Scientist: The target is a HAD hydrolase-like protein from Vibrio: MKLVIFDCDGTLVDSELLCNLALEQQLAQIGVKSTAKELLGQYRGAKLAVILSSLESDFSISLPASFEQEYRDKVNALFEQHLTPNIGVKEVLESLSIPYCIASSAPRNKIEKALKVTGLDKYFEHNIYSSYEVGSWKPEPDLFLHAAKKWGLALRIAALLKIVCWV

The starting minibinder is: MDVIIVFVSFHDGRRKLKAYSDDETYEAESKGDVITFRVKDGKYYVRVYRTPNLAEVLRVFLKFLEKV

This is the structural model for those sequences.
């Protein structure tokens, strides 16, 4: 049996620059000059909490208590206005003849919002797995193993060791 | 019957896919007009006309995995 596991942000949807545009805009509101492109280059792939603590260190600032929520609200607004599927994603999903799912570090509601605004939600009903629900973040293998178990894939201990070595 | 899990992710303008079976690991990585395939002991290359999109990389990788 074969299973395809997709990342969402940056893979299915073209979200990474928009997330960092929101971050640029929030930093500008507190007098910190930056660009979305530089922020993407510095913080790509990091958990939001790590990004926020790194910003405080890198710019020698204290972020307001409201900063995280205001950032998330701005991301949501930018997604509604500008988020698109990555080129070729719809063709892949229409042509795949094997099972597939999403494994993402984002909260479920953010994943579902991105899919809805891009029109990809029709391909993903019960096959979305979030690190926030599993309690494990990439590159740890546990998220991927959770997805494999849900699809009835039998993985041996040797396959587990290979996943750890490659992530 | 082989059990294969294919992971699809994007890294800094590169398409990176990994597959796992009980016995082997496989990797495909695209950069520019080249897709590199790795099995633990060897490398293989496919040149394409242009930077492949996700569908093209995945299709080529799944075709490669059929040979194993």
């Amino acid at each position: 049996m074969k299973l395809v596991i997709f990342d969402c942000d940056g893979t299915l949807v073209d979200s990474e620059l928009l997330c960092n545009l929101a971050l640029e805009q929030q930093l500008a509101q507190i007098g910190v000059k930056s660009t979305a492109k530089e922020l993407l280059g510095q913080y790509r792939g990091a958990k939001l909490a790590v990004i926020l603590s790194s910003l405080e260190s890198d710019f020698s600032i204290s972020l307001p208590a409201s900063f995280e929520q205001e950032y998330r609200d701005k991301v949501n607004a930018l997604f509604e206005q500008h988020l698109t599927p990555n080129i070729g994603v719809k063709e892949v999903l229409e042509s795949l003849s094997i099972p597939y799912c999403i494994a993402s570090s984002a909260p479920r509601n953010k994943i579902e919002k991105a899919l809805k605004v891009t029109g990809l939600d029709k391909y993903f009903e019960h096959n979305i797995y979030s690190s926030y629900e599993v309690g494990s973040w990439k590159p740890e293998p546990d998220l991927f193993l959770h997805a494999a178990k849900k699809w009835g894939l039998a993985l041996r201990i040797a396959a587990l060791l290979k996943i750890v070595c490659w992530v | 019957m082989d059990v294969i899990i294919v992971f699809v992710s994007f890294h800094d303008g590169r398409r990176k896919l990994k597959a796992y079976s009980d016995d082997e690991t496989y990797e495909a990585e695209s950069k520019g007009d080249v897709i590199t395939f790795r099995v633990k002991d060897g490398k293989y290359y496919v040149r394409v006309y242009r930077t492949p999109n996700l569908a093209e990389v995945l299709r080529v990788f799944l075709k490669f995995l059929e040979k194993v």

Colleague: All structures and binding changes here are computed predictions, unconfirmed by measurement.

Scientist: Could the binder mutation Ile4Tyr cost it some grip on the target?

Colleague: Yes, the predicted grip loosens. Ile4, in the binder's first strand, makes backbone hydrogen bonds with target Met1 and Leu3 and rests against Lys2. Tyrosine bonds with Lys2 and Leu3 and leans on Met1, so its ring may disturb the strand pairing.

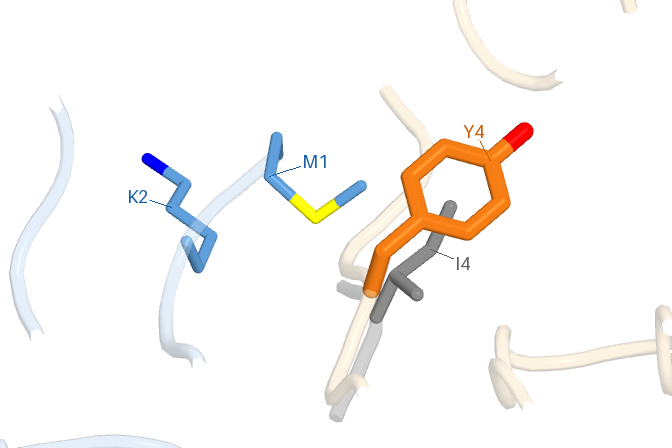
Ile4Tyr, with the old side chain gray, the new one orange, and target Met1 and Lys2 blue. Only one of the repeated predictions is pictured each time, with dashes for its possible hydrogen bonds; some don't hold up in repeat predictions, and the text doesn't count them.

Scientist: Assess whether Val6Ile with Phe7Leu damages binding.

Colleague: It doesn't; predicted binding improves, and both mutations carry forward. The strand slips by one residue: Ile6 takes Phe7's place against target Ile5 and Phe144, while Leu7 pairs with the backbone of target Ile5 and Asp7. Binder Asp2 also reaches target Leu153, Ala154 and Leu155. Neither mutation can be credited alone.

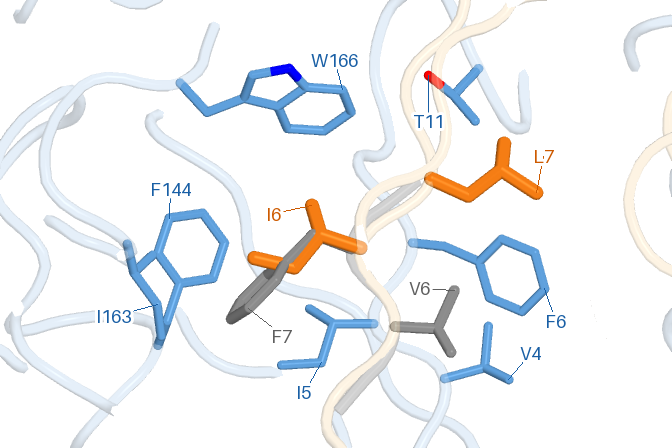
Val6Ile and Phe7Leu with target Ile5, Phe6 and Phe144.

Scientist: Is binding preserved, improved, or reduced following Ile4Val?

Colleague: Reduced, in the model. In this alignment, binder Ile4 nestles among target Ile5, Leu153 and Leu155. The shorter valine loses Leu153, probably filling this hydrophobic patch less well.

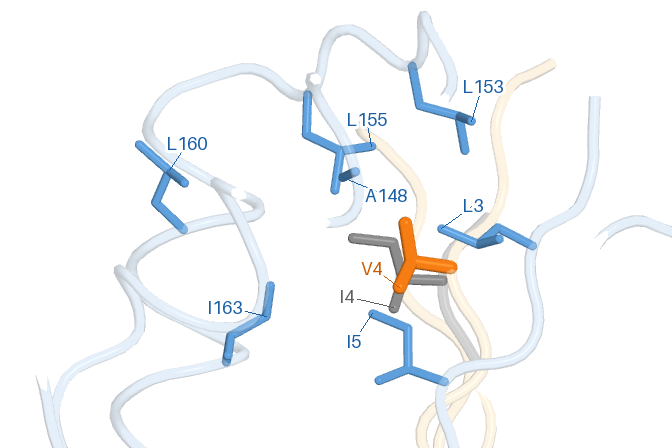
Ile4Val with target Ile5, Leu153 and Leu155.

Scientist: Does Ile5Lys with Leu7Phe leave binding unchanged?

Colleague: No, computed binding goes down. Both positions lose their backbone bonds to the target as the pose shifts. Phe7 meets target Ile5 and Phe144, while Lys5 lands against target Ala148, plausibly an unwelcoming place for a charge.

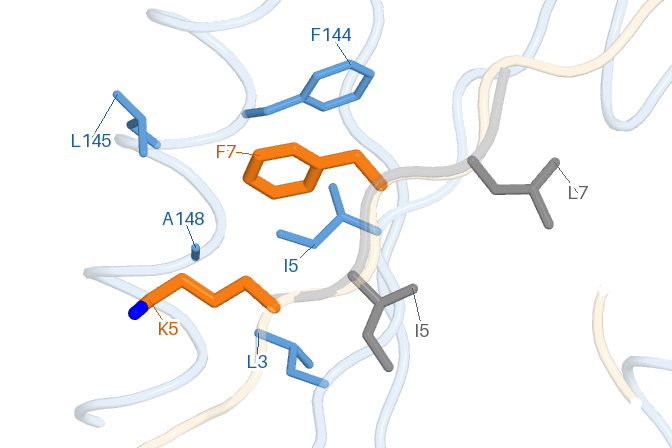
Ile5Lys and Leu7Phe with target Ile5, Phe144 and Ala148, the old binder overlaid on the new pose.

Scientist: Does Val3Asp weaken or strengthen the association?

Colleague: It is predicted to strengthen it, so Asp3 joins Ile6 and Leu7 in the best design so far. Val3, just before the strand, paired with the backbone of target Met1 and Leu3. Aspartate instead hydrogen-bonds to the backbone of target Met1 and Ala154 and touches Leu153 and Leu155. The strand slides back to its starting alignment, perhaps anchored by the carboxylate, a good hydrogen-bond acceptor.

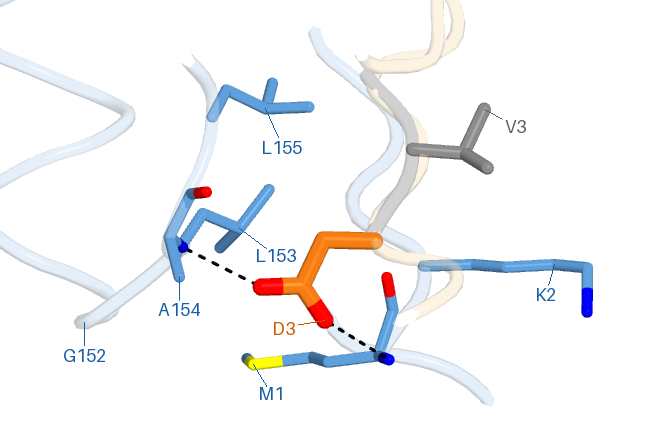
Val3Asp with target Met1, Leu153, Ala154 and Leu155.

Scientist: Could Lys18Glu cost the binder some grip?

Colleague: Yes, the modelled grip loosens. Lys18, on the second strand, lies against target Trp166, which glutamate only grazes. A long, positive side chain probably suits that aromatic ring better.

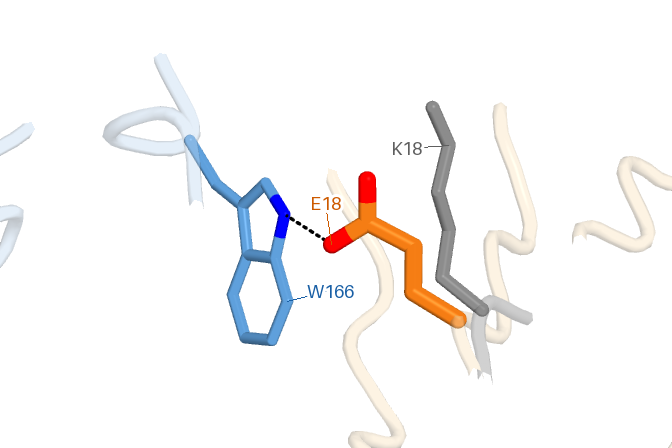
Lys18Glu with target Trp166.

Scientist: Assess whether Ile6Val with Tyr20Glu damages binding.

Colleague: It does; predicted binding suffers greatly. Val6 keeps the backbone bonds but loses contact with target Lys2. On the second strand, Glu20 still touches target Lys162 and Ile163, though it may cover them less well than a ring. This step doesn't separate the two effects.

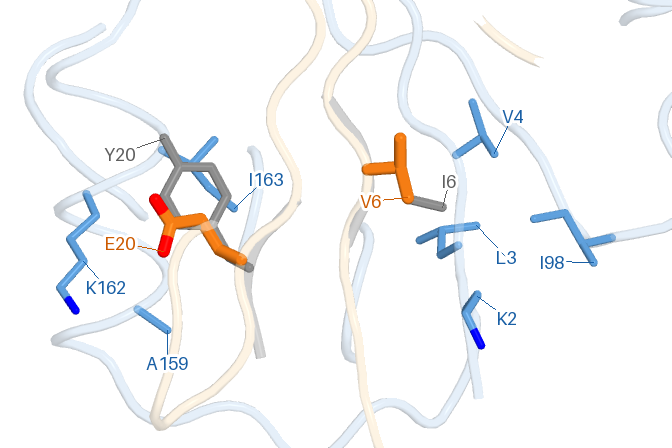
Ile6Val and Tyr20Glu with target Lys2, Val4, Lys162 and Ile163.

Scientist: Is binding preserved, improved, or reduced following Leu62Val?

Colleague: Sharply reduced, by prediction. Leu62 extends from the binder's helix to target Ile98, which valine hardly reaches. Lost hydrophobic packing is a likely cause, and valine is also less suited to helices.

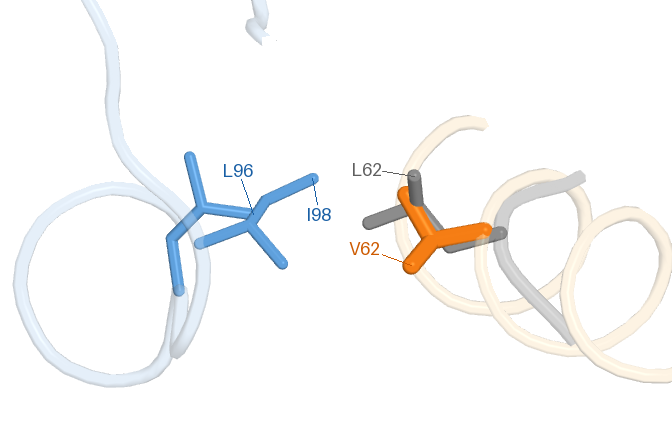
Leu62Val with target Leu96 and Ile98.

Scientist: Does Leu65Val leave binding unchanged?

Colleague: No, computed binding falls steeply. This helix leucine only brushes target Lys2, and valine has no lasting contact, which hardly explains so large a drop. The effect may be indirect: binder Leu7 loses target Ile163, and binder His11 loses its hydrogen bond to target Arg44.

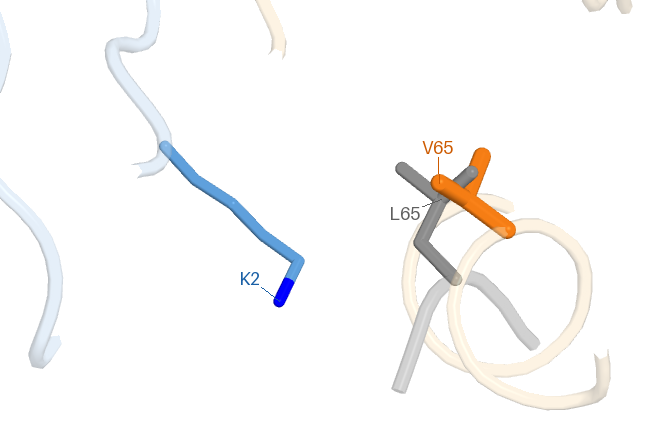
Leu65Val with target Lys2.

Scientist: Does Val8Phe weaken or strengthen the association?

Colleague: It weakens it considerably in the model. Both residues pair with the backbone of target Ile5 and Asp7 and touch Phe6. The ring adds target Thr11, but binder Ile6, Ser9 and Asn53 lose contacts, suggesting that its bulk strains the fit.

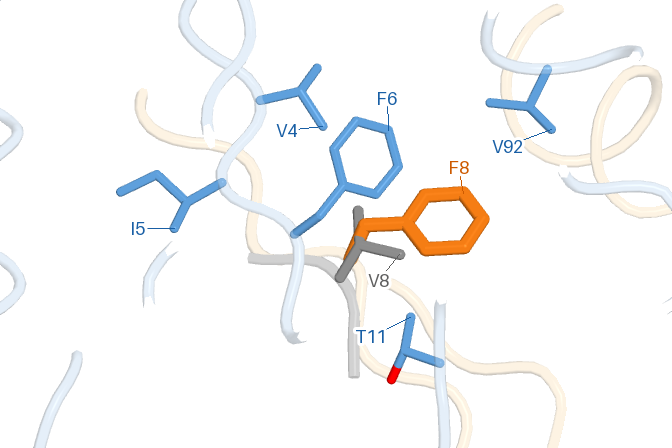
Val8Phe with target Ile5, Phe6 and Thr11.

Scientist: Could His11Leu with Lys16Ile cost some grip?

Colleague: Yes, the grip is expected to loosen. His11, in a loop, hydrogen-bonds to target Arg44; leucine's side chain cannot, and settles against target Trp166 and Val167. Position 16, on the second strand, loses its faint touch on Trp166. The missing polar bond may matter, but neither mutation is isolated.

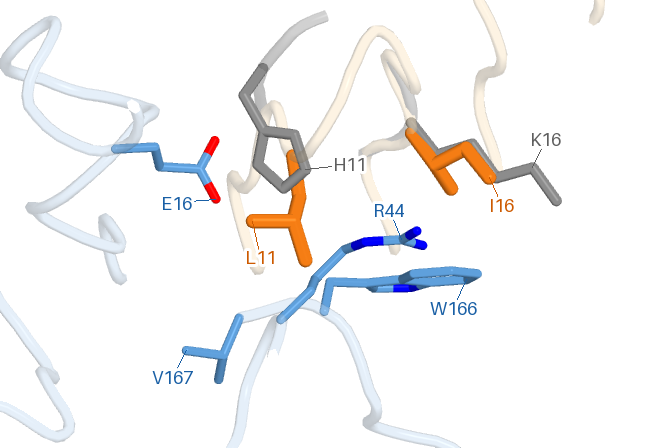
His11Leu and Lys16Ile with target Arg44, Trp166 and Val167, the old binder overlaid on the new pose.

Scientist: Assess whether Asp2Glu with Leu7Phe damages binding.

Colleague: It doesn't; predicted binding is about the same, and the best design so far stays. Either acid merely skims target Met1. Phe7 keeps leucine's contacts with target Ile5, Phe144, Ile163 and Trp166 and adds Val167, so this patch seems to accept either hydrophobic residue.

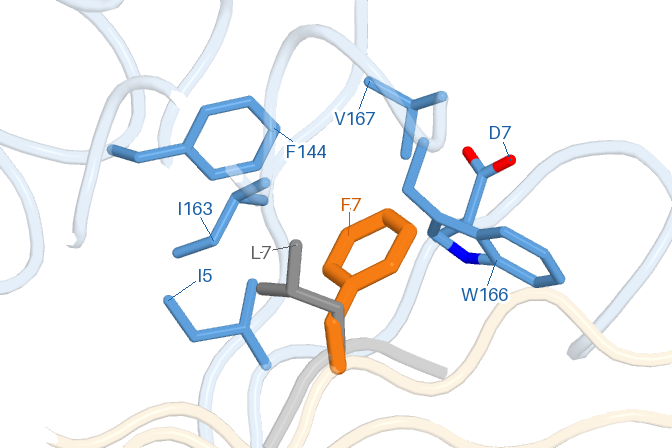
Leu7Phe with target Ile5, Phe144, Ile163, Trp166 and Val167.

Scientist: Is binding preserved, improved, or reduced following Asn53Ser with Leu65Val?

Colleague: Greatly reduced, as computed. Serine loses the loop asparagine's contact with target Ile87, and Val65 again has no stable partner. Leu65Val alone already does comparable harm, so serine's share is unclear.

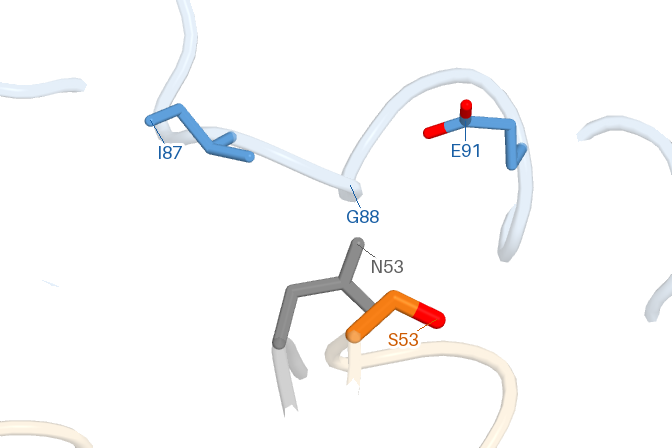
Asn53Ser with target Ile87, Gly88 and Glu91.

Scientist: Does Asp3Trp with Ile6Met leave binding unchanged?

Colleague: No, modelled binding goes down. Trp3 gives up the bond to target Ala154 and takes over binder Ile4's backbone pairing with target Met1 and Leu3. The strand slips, moving Met6 from target Lys2 and Val4 to Phe144 and Trp166. That fits the idea of Asp3 holding the alignment.

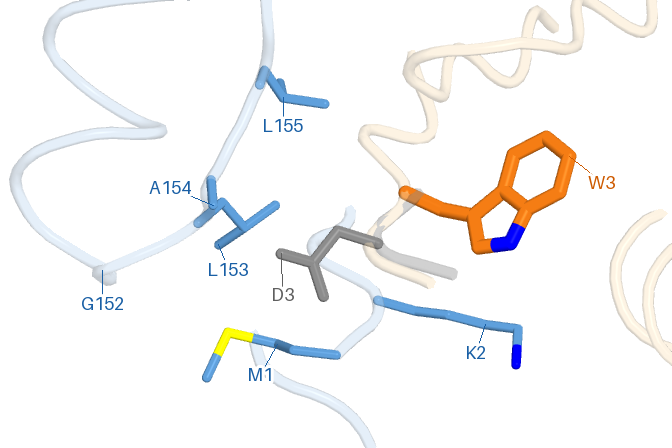
Asp3Trp with target Met1, Lys2 and Ala154.

Scientist: Does Arg14Lys with Leu58Ile weaken or strengthen the association?

Colleague: It markedly weakens the predicted association. Loop residue 14 loses target Trp166, while helix residue 58 keeps target Val92 but loses Phe6. Charge and hydrophobicity are conserved, so shape probably matters at one or both sites.

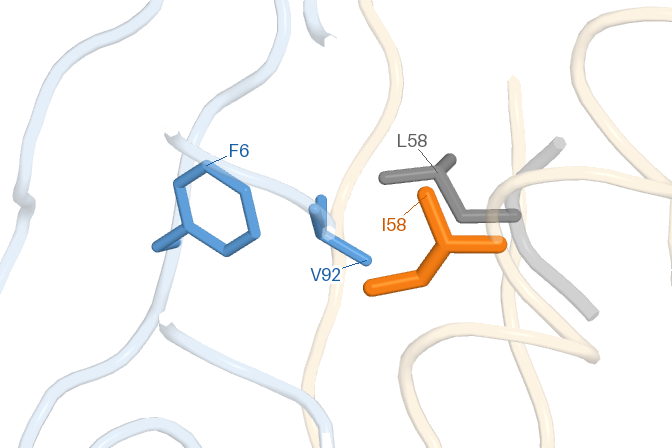
Leu58Ile with target Phe6 and Val92.

Scientist: Could Ile6Met alone cost the binder some grip?

Colleague: Yes, the computed grip loosens greatly. Methionine keeps the backbone pairing and contact with target Val4 but loses Lys2, as valine did. Binder His11 also loses its bond to target Arg44. Isoleucine's combination of length and strand-favoring branching may be what fits here.

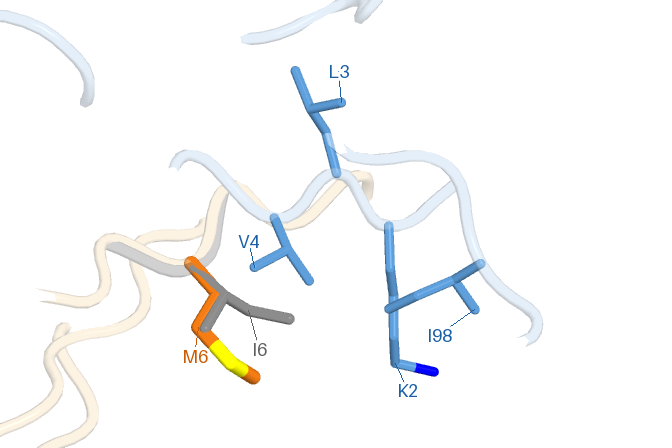
Ile6Met with target Lys2, Leu3 and Val4.

Scientist: Assess whether Ile4Met with Ile5Tyr damages binding.

Colleague: It does; predicted binding suffers. Met4 keeps isoleucine's contacts, and Tyr5 adds target Ala148 and Ile163 to Ile5, Leu153 and Leu155. However, binder Asp3 loses some packing, and binder Ser9 loses its bond to target Asp7. The ring may nudge the strand, though either mutation could be responsible.

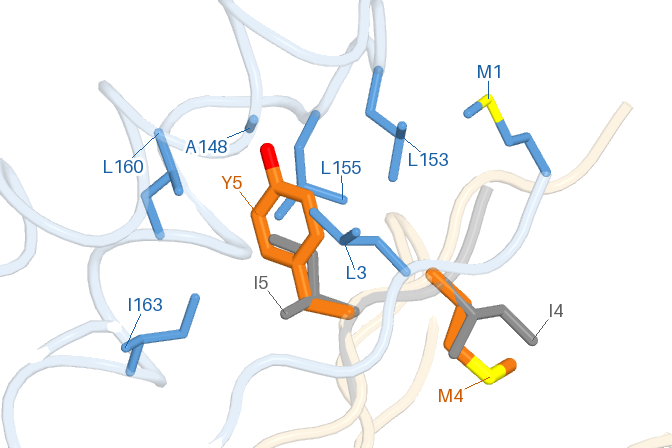
Ile4Met and Ile5Tyr with target Met1, Ala148, Leu153, Leu155 and Ile163.

Scientist: Which design is best overall?

Colleague: The one carrying Val3Asp, Val6Ile and Phe7Leu, predicted to bind far better than the start, with a confidently modelled interface: MDDIIILVSFHDGRRKLKAYSDDETYEAESKGDVITFRVKDGKYYVRVYRTPNLAEVLRVFLKFLEKV

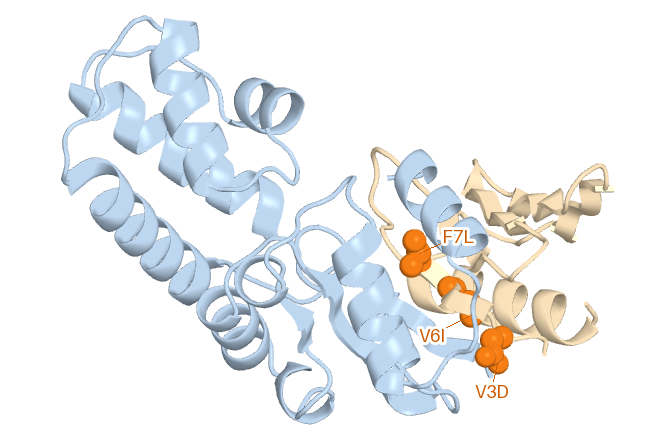
The final complex, with the target pale blue, the binder pale orange, and side chains that differ from the start as orange spheres.

Scientist: What does this target want from a binder?

Colleague: The predictions favor a strand that pairs with the target's backbone from Met1 to Asp7 through binder Ile4, Ile6 and Val8, with Asp3 securing its start. Between those residues, binder Ile5 and a leucine or phenylalanine at position 7 cover the hydrophobic surface around target Ile5, Phe144 and Leu153.

Around the strand, they favor a polar His11 facing target Arg44, long positive side chains at binder positions 14 and 18 beside target Trp166, and an aromatic Tyr20 against target Lys162 and Ile163. The binder's helix does best with leucines at 58, 62 and 65. The evidence for positions 5, 7, 11, 14, 20 and 58 comes only from paired mutations.

They argue against an aromatic ring at binder position 8, methionine at 6, glutamate at 18, and valine at 62 or 65. Extra contact from a larger side chain does not by itself improve predicted binding.